The binder covers a patch of β-strands and neighboring loops on an IS110 family transposase from Rhodobacterales. Much of this surface is nonpolar, with polar and charged side chains alongside. Every structure and outcome described here is a computational prediction, and none comes from an assay.

The target sequence, which may be one domain of the protein: MQDTTGIDISKPVLDAFQLATGEHRQFPNDKPGCKALMRWIGKAPARVVFEPTGPCHRLLEQSLTRAGIAIVKVKPRYTNGH

The starting binder, a nanobody (VHH): QVQLQESGGGLVEAGGSLRLSCLGSGLDISGKPMGWFRQAPGKEREFVASIFESLGLTNYADSVKGRFTISRDNAKNTVYLQMSSLKPEDTAVYYCAGPARGNTNVWGQGTQVTVSS

Here is the predicted structure of the unmutated complex.
């Protein structure tokens, strides 16, 4: 089972959820918080999935990329109504 | 105070189906990632399924993949586990769990599923 962490990103916080364990943890959205998040998710094989939202994901993405952690960005869900 | 309540368990014949519900009775679980776990007598609690709907993520234990489906109804503040093709080895107490305030997690009290051969 591959470790996948989903992250809901907001300006002040990162809400992380590990799908294989059902565990949740919140981290500040700053450099120390991103470092703590990376320690919490552990080493490879791991991937992080989030929805890009303006500039709020920049620090997290930079931190994950420097750590060599795989990133999957997803689009917001919506439908075209007719 | 009870924050999550599982229901829908019972006795069912092998090959049968059940739908479990996890109601956020004291907790708003809409939009939050959630998971199902189970514990058989004398065994450790094990992961069954998880959902993070806003990211389009679901995950299943290998032992249930293809037979169980996790879903949610945010209007009812409820997460479901649809179980099909049930086997005696699926017999367990099923728990739902999810994030609570801060860095804590909340667990329900469990619902018994018994699969007879």
């Amino acid at each position: 089972m591959q470790d996948t962490t989903g992250i809901d990103i907001s300006k002040p916080v990162l809400d992380a959820f590990q799908l294989a364990t059902g565990e949740h943890r919140q981290f500040p959205n700053d450099k120390p918080g991103c470092k703590a998040l990376m320690r919490w998710i552990g080493k490879a094989p791991a991937r992080v999935v989030f929805e890009p939202t303006g500039p709020c994901h920049r620090l997290l993405e930079q931190s994950l990329t420097r750590a060599g952690i795989a990133i999957v960005k997803v689009k917001p869900r919506y439908t075209n109504g007719h | 105070q009870v924050q999550l309540q599982e229901s829908g368990g019972g006795l069912v014949e092998a090959g049968g189906s059940l739908r479990l519900s996890c109601l956020g009775s004291g907790l708003d679980i809409s939009g939050k990632p959630m998971g199902w776990f189970r514990q058989a007598p004398g065994k450790e609690r094990e992961f069954v399924a998880s959902i993070f709907e806003s990211l389009g993520l679901t995950n299943y234990a290998d032992s249930v993949k293809g037979r169980f489906t996790i879903s949610r109804d945010n209007a009812k503040n409820t997460v479901y586990l649809q179980m099909s093709s049930l086997k005696p080895e699926d017999t367990a107490v099923y728990y739902c769990a999810g994030p609570a305030r801060g860095n804590t997690n909340v667990w329900g009290q469990g619902t018994q599923v018994t699969v007879s051969s």

Residues are numbered sequentially along each chain, not by an antibody scheme. The binder's CDR2 region lies across target T4, G6, F17, L19, V49 and F50, and its CDR1 also meets F17. Framework residues cover target L19 to G22, while CDR3 reaches target H24 to Q26. Each mutant is made from, and compared with, the best design so far, called the reference.

## Mutant 1: P33R

Binder P33, in CDR1, rests against target F17. Replacing it with arginine is predicted to weaken binding greatly, so proline stays. The mutant cannot be placed reliably on the target. A long, charged side chain probably fits poorly where a compact ring meets an aromatic one.

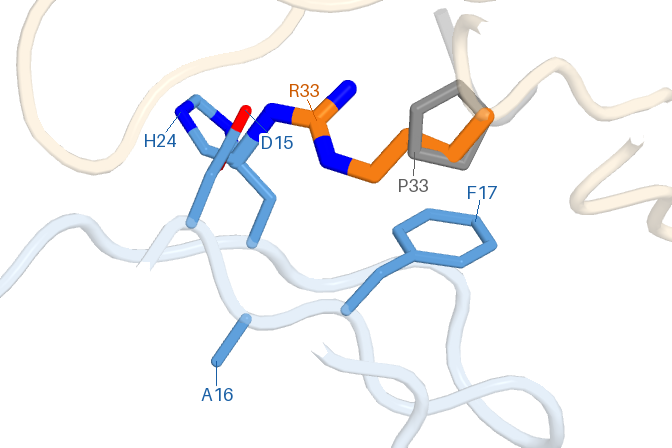
P33R near target F17 and H24, with the old side chain gray, the new one orange and target residues blue. Here and below, any dashes link polar atoms that lie close in one sampled model; the discussion ignores those that don't recur across predictions.

## Mutant 2: G56D

Binder G56, in CDR2, only grazes target R77. Aspartate here is predicted to destabilize the complex and is not kept. Although an acid could in principle pair with that arginine, no dependable binding geometry emerges.

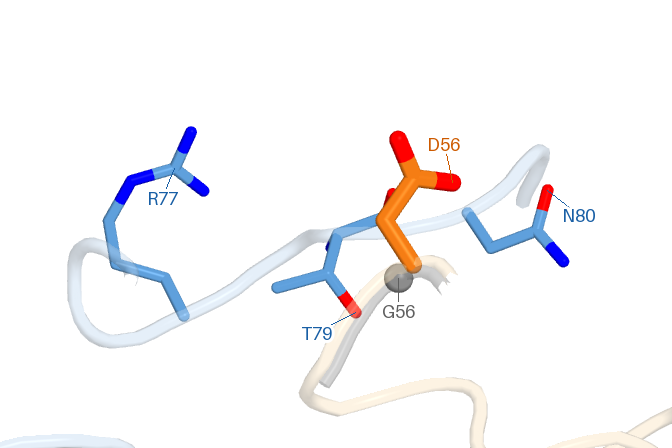
G56D near target R77, T79 and N80.

## Mutant 3: G56S

The same glycine beside target R77 now becomes serine. Predicted binding weakens, and glycine remains. The serine makes no lasting contact with the target. Since both replacements cost something, the loop may need a backbone shape that glycine adopts most easily.

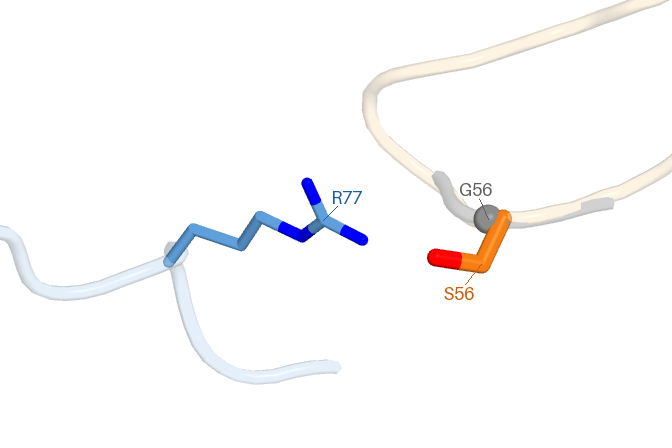
G56S beside target R77.

## Mutant 4: F52Y and S54R

Two CDR2 residues change: F52, which lies against target G6 and F17, and S54, which has no consistent partner. Together the replacements are predicted to strengthen binding, and both enter the reference.

Binder Y52 keeps the same packing, while R54 forms salt bridges with target D8 and E51. The new charge pairing is a plausible source of the gain, but neither replacement is tested alone.

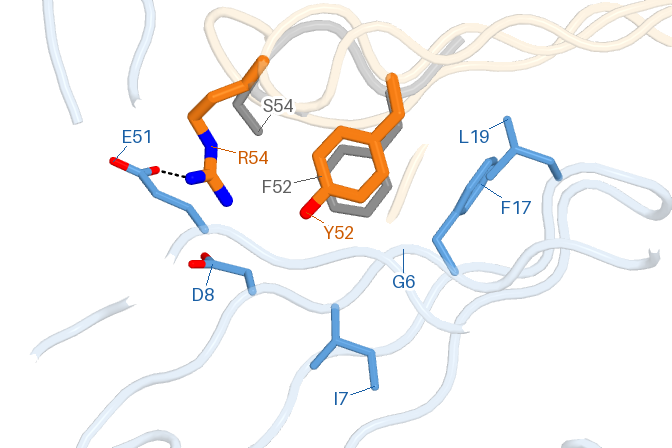
F52Y and S54R with target G6, D8, F17 and E51.

## Mutant 5: P33Y and L57Y

Tyrosine replaces both binder P33, against target F17, and binder L57, which nestles among target T4, L19 and V49. The complex is predicted to be much less stable, so neither is kept. No trustworthy pose results. Either ring could be too bulky for its site.

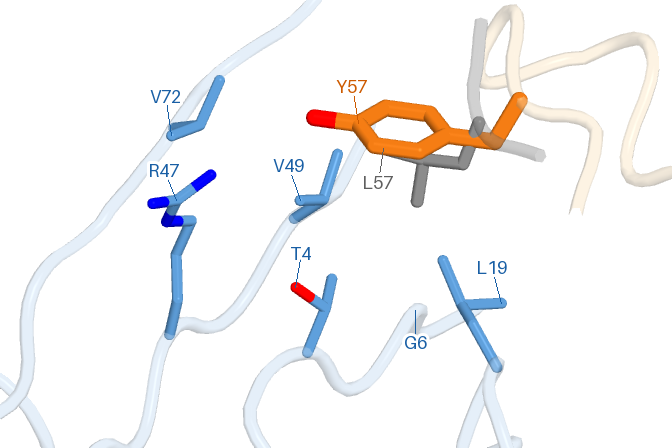
L57Y among target T4, L19 and V49.

## Mutant 6: Y52F and L55S

Binder Y52, over target G6 and F17, returns to phenylalanine, while binder L55, against target G6, V49 and F50, becomes serine. This pair is predicted to weaken binding sharply, and the reference stands. The mutant's placement is uncertain. Phenylalanine already fitted in the starting design, so suspicion falls on the lost leucine, though this mutant cannot separate the two.

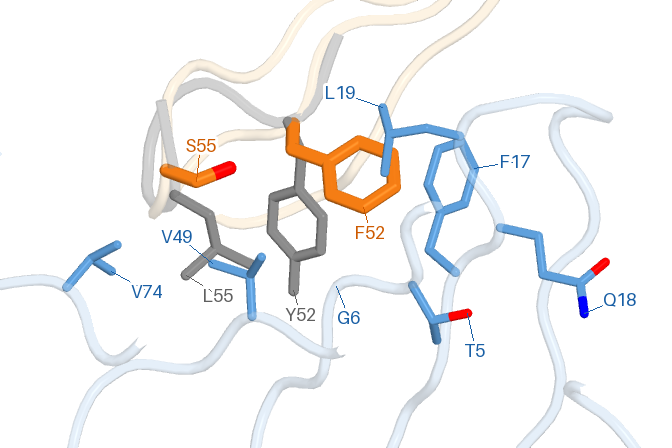
Y52F and L55S laid onto the earlier design's pose, near target G6, F17 and V49.

## Mutant 7: L55G

Binder L55 now changes alone, losing the side chain that meets target G6, V49 and F50. A large loss of stability is predicted, and leucine is retained. The model finds no convincing arrangement for this mutant. Glycine, like serine, offers little nonpolar surface, which suggests that this patch needs a substantial hydrophobic side chain to cover it.

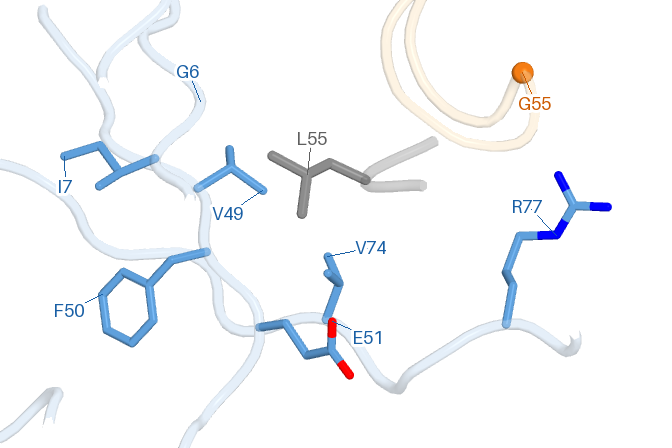
L55G laid onto the earlier design's pose, near target G6, V49 and F50.

## Mutant 8: P33A

Alanine takes the place of binder P33 against target F17. Binding is predicted to become far weaker, so the replacement is dropped.

Alanine still touches F17, but packing is lost elsewhere, between binder F47 and target T21 and between binder S50 and target L19. Proline restricts the backbone, and it may thereby help seat other parts of the interface. Keeping a local contact does not guarantee keeping the distant ones.

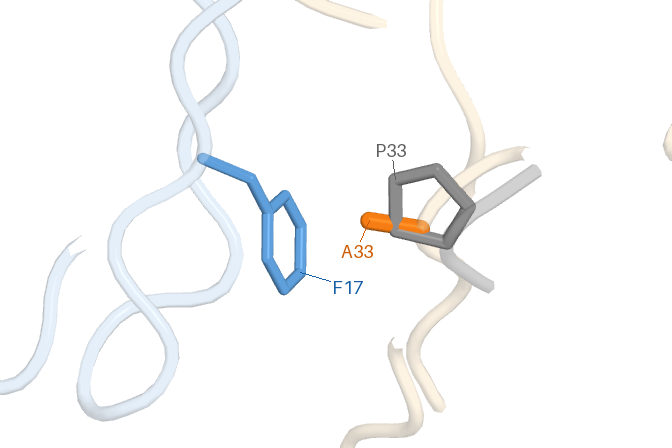
P33A beside target F17.

## Mutant 9: L57H

Binder L57, among target T4, L19 and V49, becomes histidine. This is predicted to destabilize the complex severely, and leucine stays. There is no reliable pose to inspect, but a flat, polar ring is probably a poor substitute for a branched hydrocarbon in this largely nonpolar site.

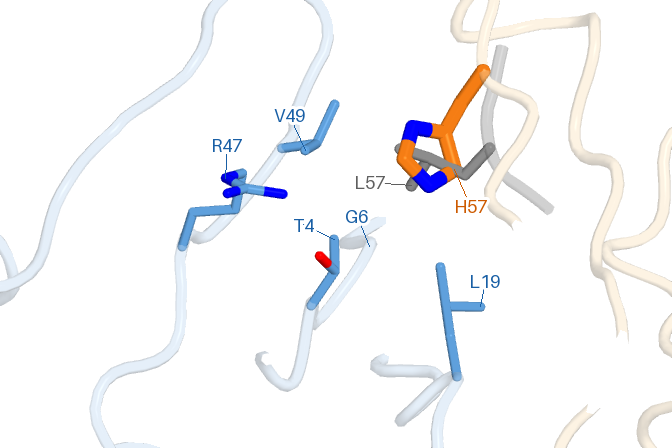
L57H among target T4, L19 and V49.

## Mutant 10: N59H

In the reference, binder N59 leans on target L19 and hydrogen-bonds to its backbone. Histidine at this CDR2 position is predicted to stabilize the complex, and the mutant becomes the reference.

The hydrogen bond disappears, but H59 lies against target Q2, L19 and A20. Broader packing on these loop residues may outweigh the lost bond. Compare histidine at binder position 57: the value of a side chain depends on its surroundings.

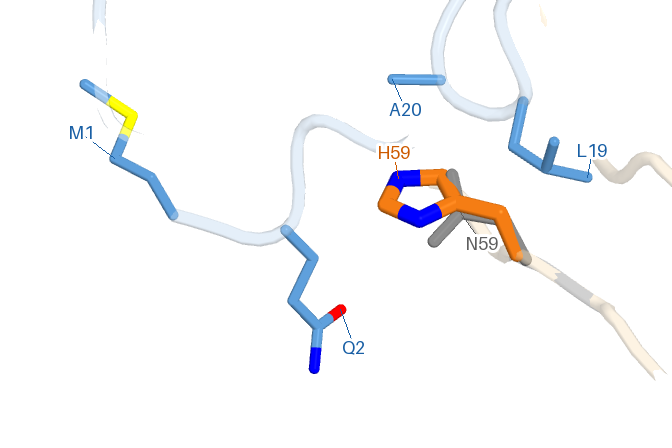
N59H with target Q2, L19 and A20.

## Mutant 11: A100G

Binder A100, in CDR3, just brushes target H24. Trimming it to glycine leaves predicted binding about the same, so the reference keeps alanine. Glycine makes equally faint contact, suggesting that the methyl group contributes little.

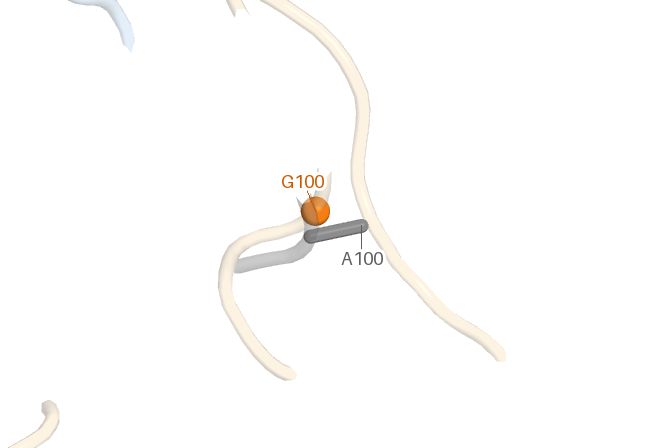
A100G, with no target residue close enough to be drawn.

## Mutant 12: T58V and A100K

Binder T58, at the fringe of target L19, becomes valine, and binder A100, at the fringe of target H24, becomes lysine. Predicted stability is essentially unchanged, and neither is adopted. Both contacts remain marginal, which probably explains why these different chemistries are tolerated.

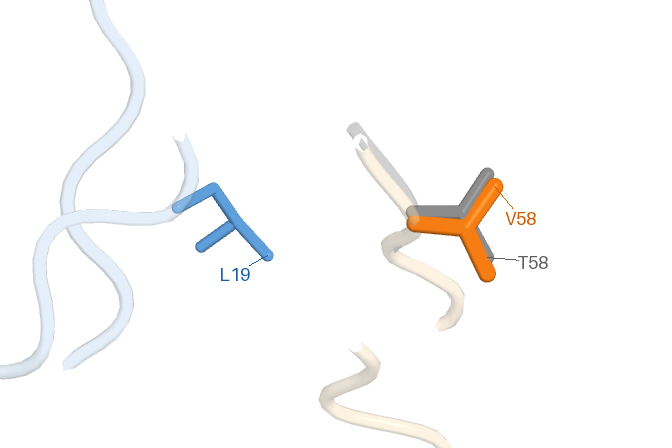
T58V near target L19.

## Mutant 13: Y52R and T58E

Arginine replaces binder Y52, which covers target G6 and F17, and glutamate replaces binder T58, which skims target L19. The prediction is for much weaker binding, and both are discarded. The mutant has no well-defined position on the target. Losing the aromatic ring seems the likelier cause, although the added acid may also contribute.

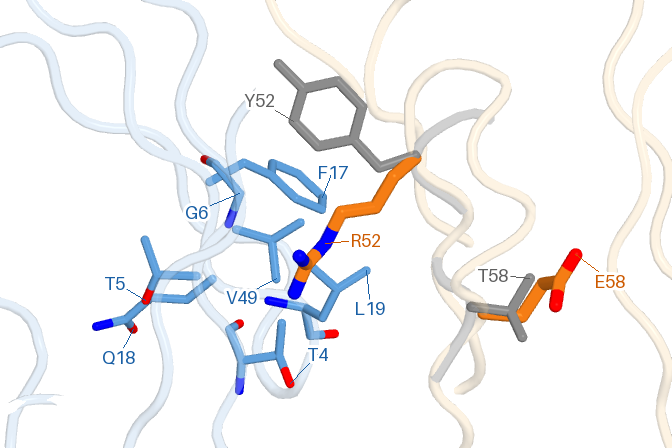
Y52R and T58E laid onto the earlier design's pose, near target G6, F17 and L19.

## Mutant 14: P33E and L57N

Binder P33, on target F17, becomes glutamate, while binder L57, on target T4, L19 and V49, becomes asparagine. The pair is predicted to destabilize the complex greatly, leaving the reference as it is. The new contacts cannot be assigned with confidence. Both replacements would put polar groups against mostly nonpolar surface, where shedding water is probably costly.

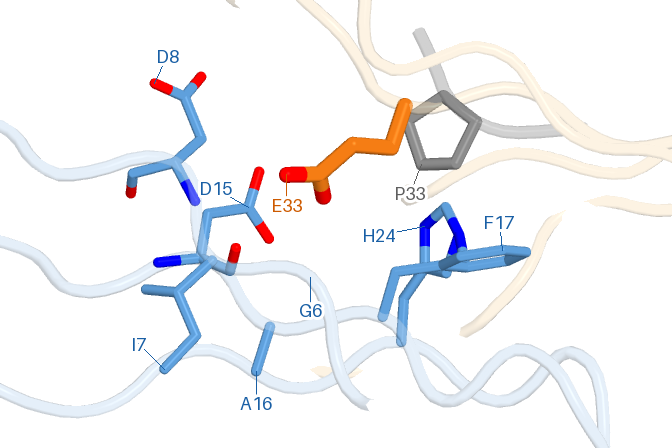
P33E near target D8, D15, F17 and H24.

## Mutant 15: L57M

Methionine replaces binder L57 in its seat among target T4, L19 and V49. Predicted binding falls steeply, so leucine is kept.

Methionine touches the same target residues, and the contacts therefore do not explain the loss. Its unbranched, more flexible chain may fit less well. Being hydrophobic is apparently not enough here.

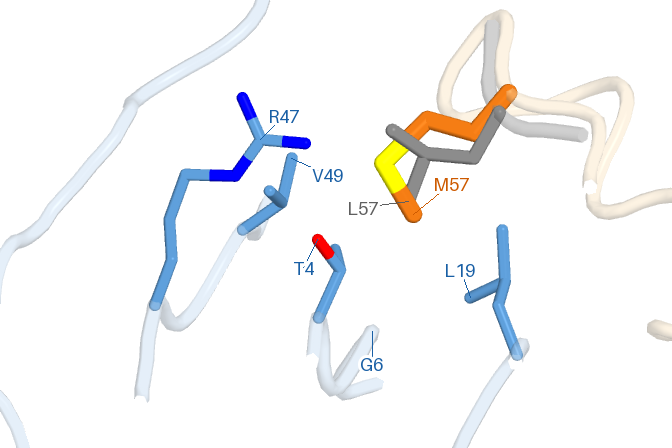
L57M among target T4, L19 and V49.

## Mutant 16: P33W and Y52T

Binder P33 becomes tryptophan and binder Y52 becomes threonine. Both old residues contact target F17, and the tyrosine also covers target G6. A far less stable complex is predicted, and the reference holds. No credible pose is found. Crowding at position 33 and lost coverage at position 52 are both plausible, and their effects cannot be separated.

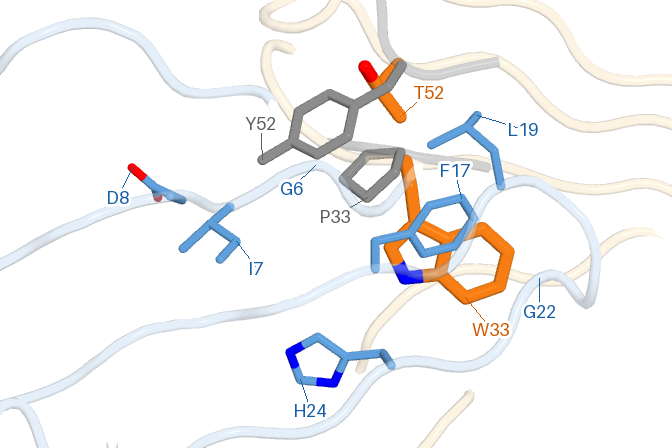
P33W and Y52T laid onto the earlier design's pose, near target G6 and F17.

## Mutant 17: I29L and N105M

Binder I29, in CDR1, has no persistent target contact and becomes leucine. Binder N105, in CDR3, lightly touches target G22 and H24 and becomes methionine. The combination is predicted to strengthen binding, and both are carried forward.

Binder L29 still has no regular partner, and M105 only grazes the same target residues. The contacts do not account for the gain, and neither replacement can be credited alone.

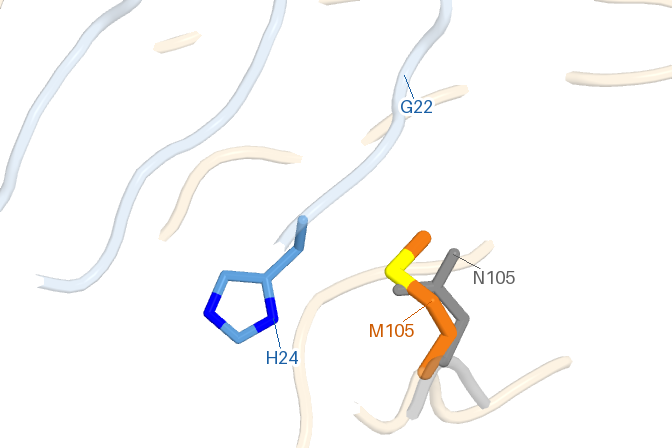
N105M near target G22 and H24.

## The final design

Mutant 17 is the best design overall. It carries I29L, F52Y, S54R, N59H and N105M, has a confidently modelled interface, and is predicted to bind far more strongly than the starting nanobody.

Its sequence: QVQLQESGGGLVEAGGSLRLSCLGSGLDLSGKPMGWFRQAPGKEREFVASIYERLGLTHYADSVKGRFTISRDNAKNTVYLQMSSLKPEDTAVYYCAGPARGNTMVWGQGTQVTVSS

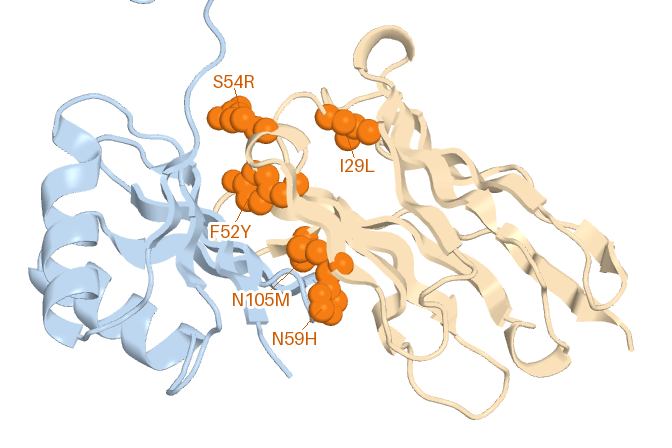
The whole final complex, with the target pale blue, the binder pale orange and side chains that differ from the start as orange spheres.

## What this target wants from a binder

The predictions favor a closely fitted, mostly nonpolar cover over target G6, F17, L19 and V49. On the binder, that means proline at 33, an aromatic ring at 52, and leucines at 55 and 57, with glycine between them.

Around this core, they favor histidine at binder 59, against target L19 and A20. They also favor binder R54, introduced together with Y52, whose salt bridge to target D8 persists in the final model. Binder L29 and M105 are favored as a pair, for unclear reasons.

Other contacts come from positions that are never varied. Binder F37 and F47 cover target A20 to G22, and binder P99 rests on target H24. Binder S50 and N103 hydrogen-bond to the backbones of target L19 and Q26, respectively.

Binder positions 58 and 100 tolerate some variation without predicted benefit. The predictions argue against replacing binder P33 or G56, shrinking L55, or exchanging L57 even for methionine. Giving up the ring at 52 also looks unfavorable, although that evidence comes only from paired replacements.